Mutating a nanobody against an Alteromonadales transcriptional regulator

The target is a transcriptional regulator from Alteromonadales, possibly a single domain of it: MNKVSKSNLKQLAESLENELIKYGATDEAAMALLNSLSTLIKSAKDGSLIDNVENVPGRMSFTEKGLSKYRDLEEAYALFKLEVTLGDFSDIN

The starting nanobody, numbered sequentially like the target rather than by an antibody scheme: QVQLVESGGGLVQAGGSLRLSCAASGITFSPDFMGWYRQAPGKERELVAGIFRDSRKTYYADSVKGRFTISRDNAKNTVYLQMNSLKPEDTAVYYCAAITLGGEINLYWGQGTQVTVSS

Computed backbone of the complex, before any changes:
């Protein structure tokens, strides 16, 4: 299990945010997901996220709302979700 | 009171070039993202090229890579799309959009500018 660093967490959050922005102007599901994740993304970017997250919004956005058609967005979401839910925050710095 | 104004559209022969501009007014800071979208008759509006506030981060649709270049003048809150080697399939209304990530996430659209590429 990999240790979470603030710099890597910020990078994953920025990548996810950028993909959501890229599709959000023309896809309401992407805009809605950006809104749902905005607080979590902000905390990951500014270093205030210091412990695991139990729930990350977005499963339905990919399975029911069609966001799985955007492979780059889906990959960014998956990497971010794994890091914040299963990453090792014990030594976060 | 935010307004996006596109310019630079027109009629051009295949192989030609056009440069689109989109000026944002009513914003006191640079938008987090500005992008060019296009919509051809009977098709959905699609993202063509985008540029984030960090102007080194850009996106291009596969259909325009190598032919279109997006750039941004943050001092003027203006984004440009240089379109080279134009093809008839590039014919569309081109729209500028801006996204801001302040307290609320806001999306702004321009009115659109027609680009017509004749064979």

All structures and binding outcomes here are computed predictions, with no affinity measurements behind them.

In the binder's CDR1, Phe33 packs against target Ile21. What does Phe33Trp do?

Result: Predicted binding is much weaker, and no reliable pose emerges. The larger indole ring may not fit beside Ile21.

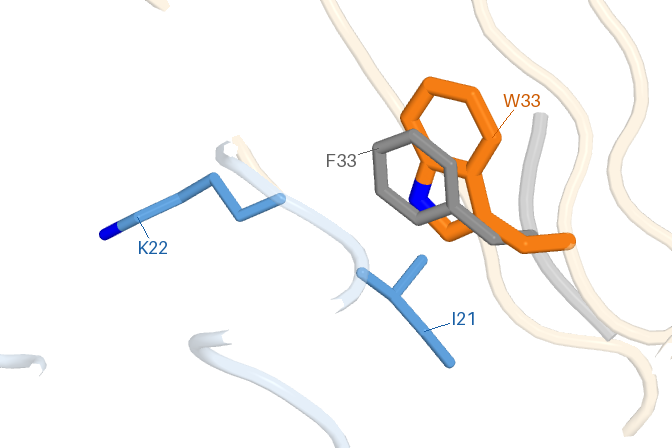
Phe33Trp near target Ile21 and Lys22, with the old side chain gray, the new one orange and target residues blue. Only one of the repeated predictions is pictured each time, with dashes for its possible hydrogen bonds; the text goes by what most predictions agree on, which may be fewer bonds.

Binder Phe33 and Phe52, in CDR2, both touch target Ile21, and Phe52 also meets target Asn18. How does Phe33Tyr with Phe52Met fare?

Result: The predicted effect is neutral, so the starting design stays. Both new side chains keep their predecessors' partners, probably because they offer similar nonpolar surfaces.

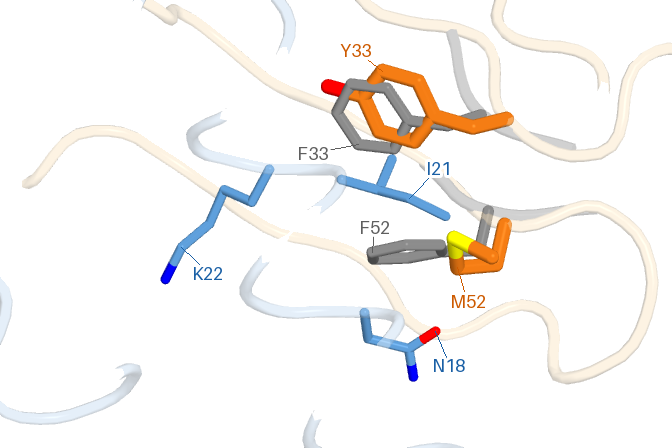
Phe33Tyr and Phe52Met with target Asn18, Ile21 and Lys22.

Binder Tyr59, in CDR2, lies against target Lys22, while Leu107, in CDR3, covers target Ala25 and Met31. What follows from Tyr59Glu plus Leu107Gly?

Result: There is a large predicted loss, with no dependable pose. Glycine gives up leucine's packing surface and glutamate replaces a ring with a charge; either could be responsible.

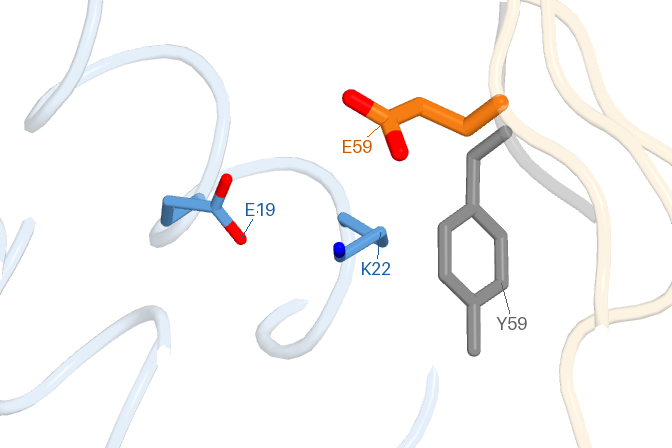
Tyr59Glu with target Glu19 and Lys22.

What happens when Phe52Asp puts an acid in place of the binder ring that touches target Asn18 and Ile21?

Result: The mutation is predicted to be severely damaging, and the binder's placement becomes uncertain. Aspartate probably covers Ile21 poorly and may be repelled by nearby target Glu17.

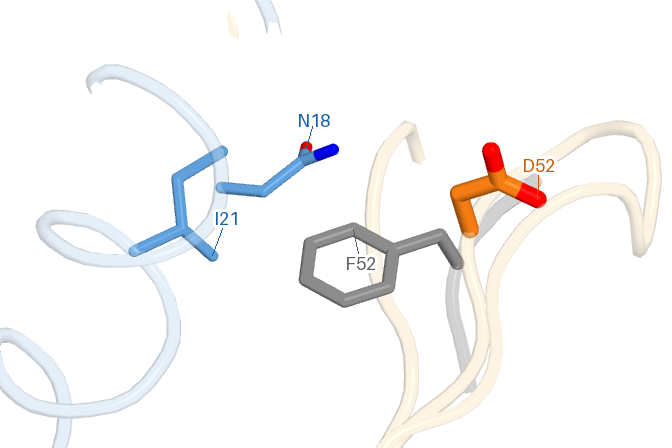
Phe52Asp with target Asn18 and Ile21.

How does Phe52Leu, at the binder's contact with target Asn18 and Ile21, combine with Leu107Ser, at its contact with target Ala25 and Met31?

Result: Predicted binding is far weaker, without a trustworthy pose. As with the glycine mutant, lost nonpolar bulk at 107 is a plausible cause, but Phe52Leu may contribute.

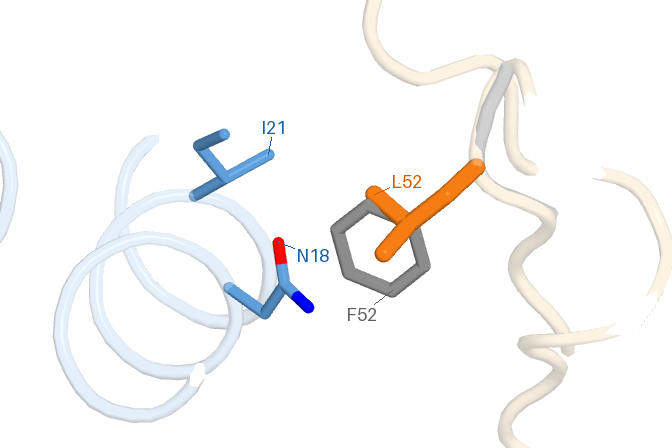
Phe52Leu beside target Asn18 and Ile21, with the mutant overlaid on the earlier design's pose.

What does Phe52Met do alone, replacing the binder ring against target Asn18 and Ile21?

Result: It is predicted to be tolerated, with no clear gain, and is not kept. Methionine holds on to Ile21 but not Asn18, suggesting that covering Ile21 does not require a ring.

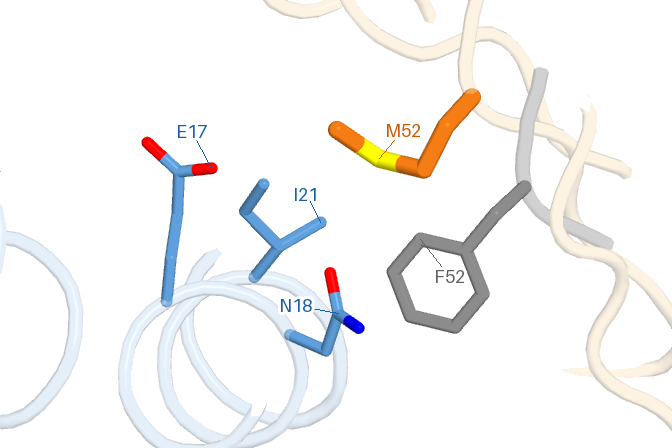
Phe52Met with target Glu17, Asn18 and Ile21.

Tyr59Phe removes just the hydroxyl from the binder residue resting on target Lys22. Does that matter?

Result: The predicted effect is negative, and the pose is no longer well defined. Tyr59 showed only packing, so its contacts do not explain the loss.

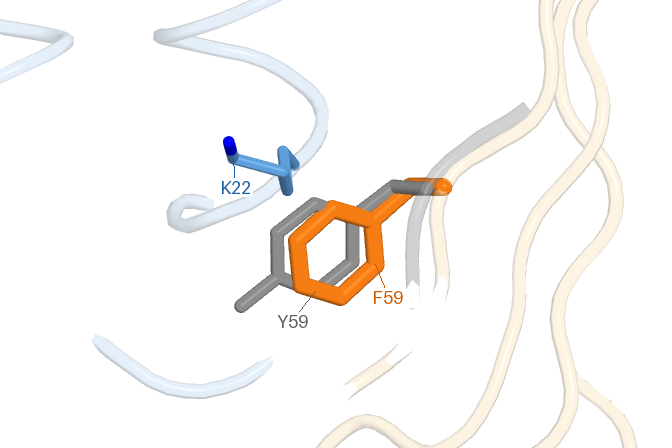
Tyr59Phe with target Lys22.

In CDR3, binder Ile105 sits against Leu34 and Asn35 on a target helix. What is the effect of Ile105Phe?

Result: It is predicted to impair binding, and no convincing pose is found. A rigid ring may be too bulky this close to the helix.

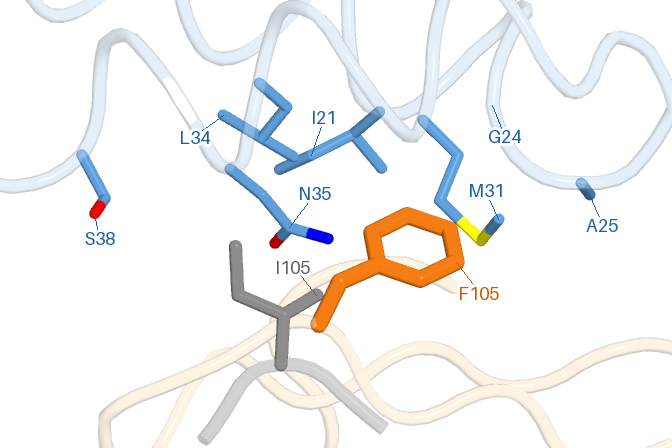
Ile105Phe with target Ile21, Gly24, Ala25, Met31, Leu34, Asn35 and Ser38.

Phe52Arg places a long, positive side chain where the binder's ring meets target Asn18 and Ile21. How does this mutant compare with the starting design?

Result: Predicted binding is stronger, and this becomes the best design so far. Arg52 still packs on Ile21, while forming a salt bridge with target Glu17 and a hydrogen bond to Asn18. Binder Tyr59 gains a hydrogen bond to the Asn18 backbone. These additions appear to outweigh the like charge of nearby target Lys45 and the loss of packing by binder framework residues Arg45 and Trp109 on target Thr26.

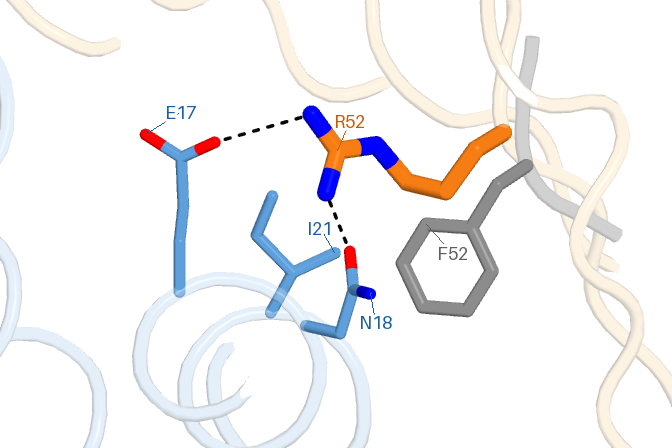
Phe52Arg with target Glu17, Asn18 and Ile21.

Binder Arg56, in CDR2, has no lasting contact with the target. What does Arg56Leu do to the Arg52 design?

Result: Predicted binding is essentially unchanged, and Arg56 stays. Leucine makes no consistent contact either, which probably explains the indifference.

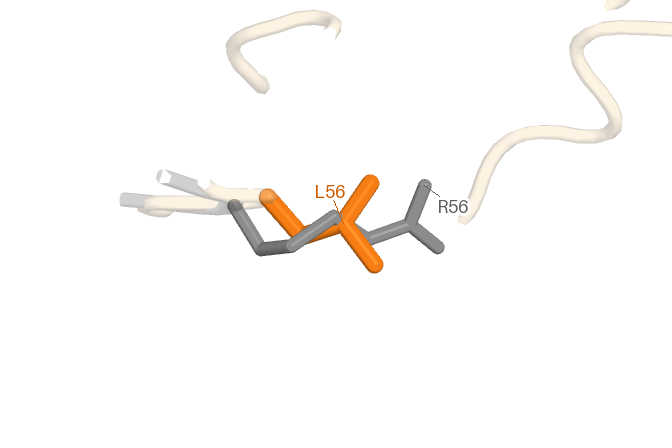
Close-up of Arg56Leu, with no target residue near enough to be drawn.

With Arg52 in place, binder Phe33 still packs against target Ile21. How does Phe33Trp fare in this setting?

Result: It again brings a large predicted loss and no reliable pose. The same outcome in both backgrounds supports the idea that space here is limited.

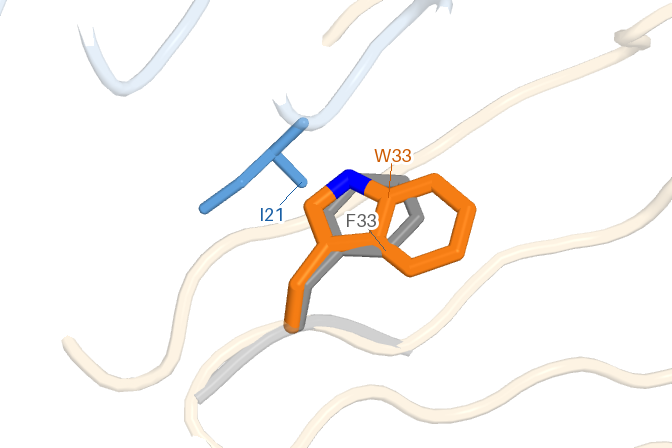
Phe33Trp beside target Ile21, with the mutant overlaid on the earlier design's pose.

Binder Tyr59 now hydrogen-bonds to target Asn18 and packs on it and Lys22, while Ile105 touches target Leu34 and Asn35. What comes of Tyr59Val together with Ile105Val?

Result: The pair is predicted to be advantageous, and both mutations join Arg52 in the best design so far. Val59 keeps only the Lys22 contact. Val105 retains Leu34 and Asn35, adds packing on target Met31, and hydrogen-bonds to Asn35 through its own backbone. The smaller side chain may let CDR3 settle closer, although neither mutation can be credited separately.

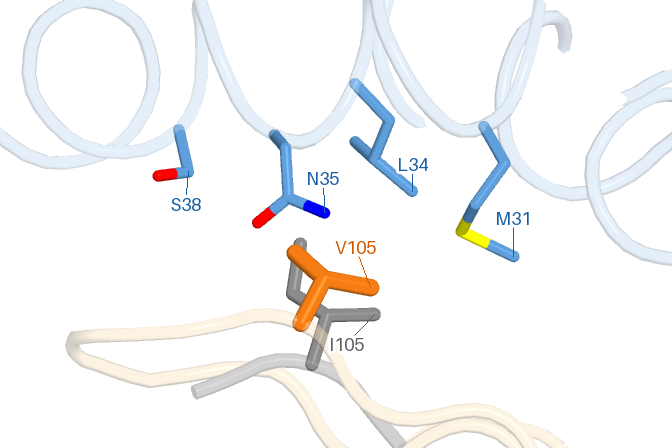
Ile105Val with target Met31, Leu34, Asn35 and Ser38.

Binder Val105 packs on target Met31, Leu34 and Asn35, with a backbone hydrogen bond to Asn35. What does Val105Pro do?

Result: The predicted effect is strongly negative, and the pose is unresolved. Proline lacks a backbone NH and restricts the loop's shape, either of which could disrupt the fit to Asn35.

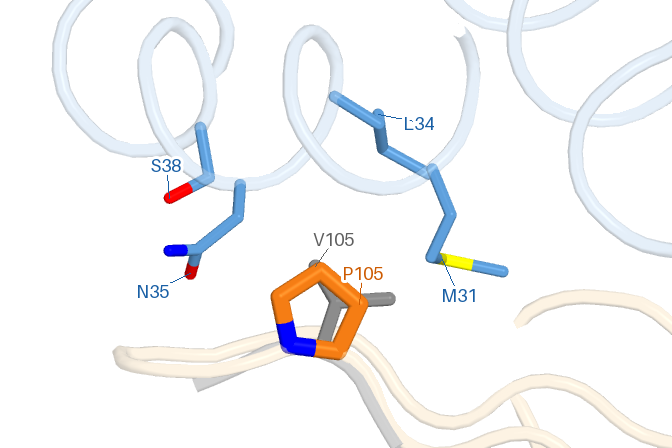
Val105Pro with target Met31, Leu34, Asn35 and Ser38.

Binder Phe33 rests on target Ile21, and Gly103, in CDR3, only grazes target Ser38. How does Phe33Tyr with Gly103Arg perform?

Result: These mutations are predicted to impair binding greatly, leaving no credible pose. Tyr33 was tolerated earlier, so suspicion falls on Arg103, which may crowd the target or distort the loop. The background has changed, however, so this remains an inference.

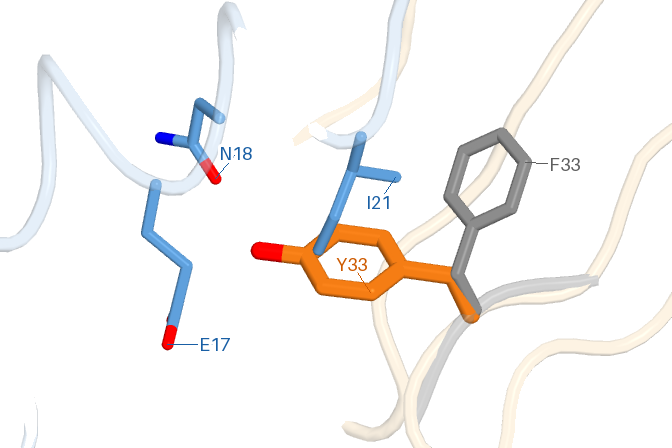
Phe33Tyr near target Glu17, Asn18 and Ile21, with the mutant overlaid on the earlier design's pose.

Binder Val59 packs against target Lys22. What happens with the longer, polar side chain of Val59Gln?

Result: Predicted binding is much weaker. Gln59 merely brushes target Asn18 and Lys22, and binder Leu101, in CDR3, loses its packing on target Ile21. Poorer contact with the nonpolar stem of Lys22 may unsettle the wider interface.

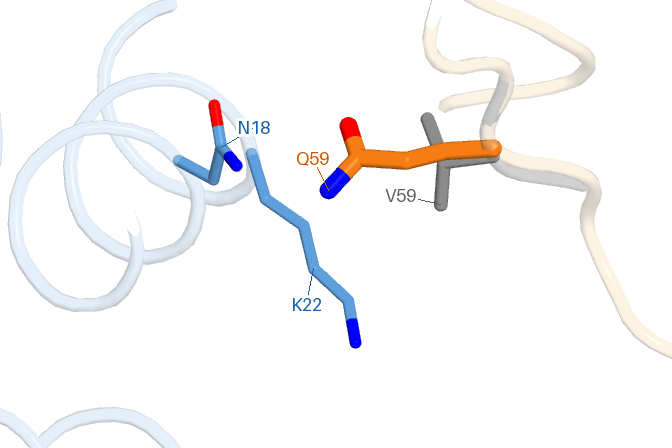
Val59Gln with target Asn18 and Lys22.

Binder Val105 contacts target Met31, Leu34 and Asn35, and Leu107 contacts target Ala25 and Met31. What is the effect of Val105Lys plus Leu107Phe?

Result: The pair is predicted to be highly damaging, with no settled pose, and is not kept. A charge on this largely nonpolar patch, a bulkier ring beside it, or both could be the cause.

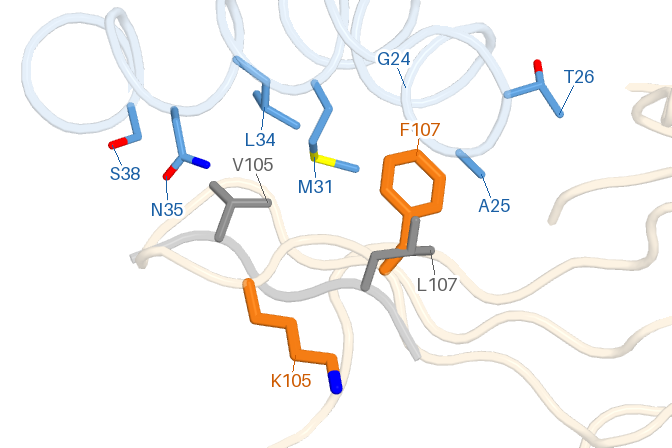
Val105Lys and Leu107Phe with target Gly24, Ala25, Thr26, Met31, Leu34, Asn35 and Ser38, the mutant overlaid on the earlier design's pose.

The best design overall carries Phe52Arg, Tyr59Val and Ile105Val. Its predicted binding is much stronger than the starting design's, and its interface is modelled with moderate confidence.

Its sequence is: QVQLVESGGGLVQAGGSLRLSCAASGITFSPDFMGWYRQAPGKERELVAGIRRDSRKTVYADSVKGRFTISRDNAKNTVYLQMNSLKPEDTAVYYCAAITLGGEVNLYWGQGTQVTVSS

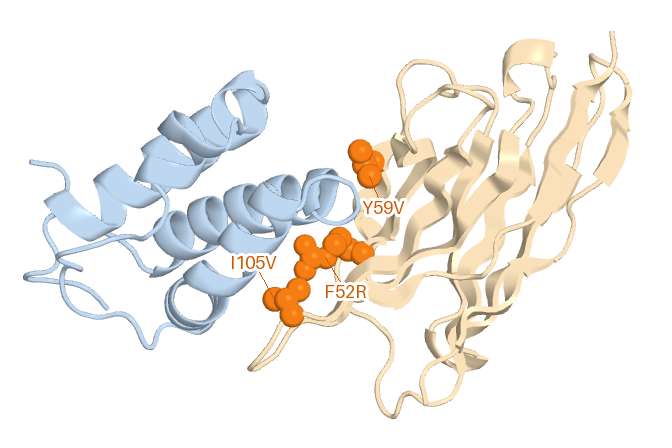
The whole final complex, with the target pale blue, the binder pale orange and side chains that differ from the start as orange spheres.

The predictions favor a binder that covers the target's nonpolar patches and adds well-placed polar contacts. Around target Ile21, they favor Phe33 and Leu101 alongside Arg52, whose stem packs while its tip engages target Glu17 and Asn18. Binder Lys57 also rests on Asn18. At binder position 59, facing target Lys22, valine is favored over glutamine, though tyrosine also serves and phenylalanine does less well than tyrosine.

Against target Met31, Leu34 and Asn35, the predictions favor a compact aliphatic residue at binder position 105, with its backbone free to hydrogen-bond. Binder Ile99 and Leu107 also cover Met31, and Leu107 joins framework Tyr37 and Trp109 on target Ala25. Every mutant that replaced Leu107 or Gly103 has weaker predicted binding, but each carried another mutation, so keeping those residues is a cautious choice. The clearest things to avoid in the binder, by these predictions, are tryptophan at 33, aspartate at 52, glutamine at 59, and phenylalanine or proline at 105.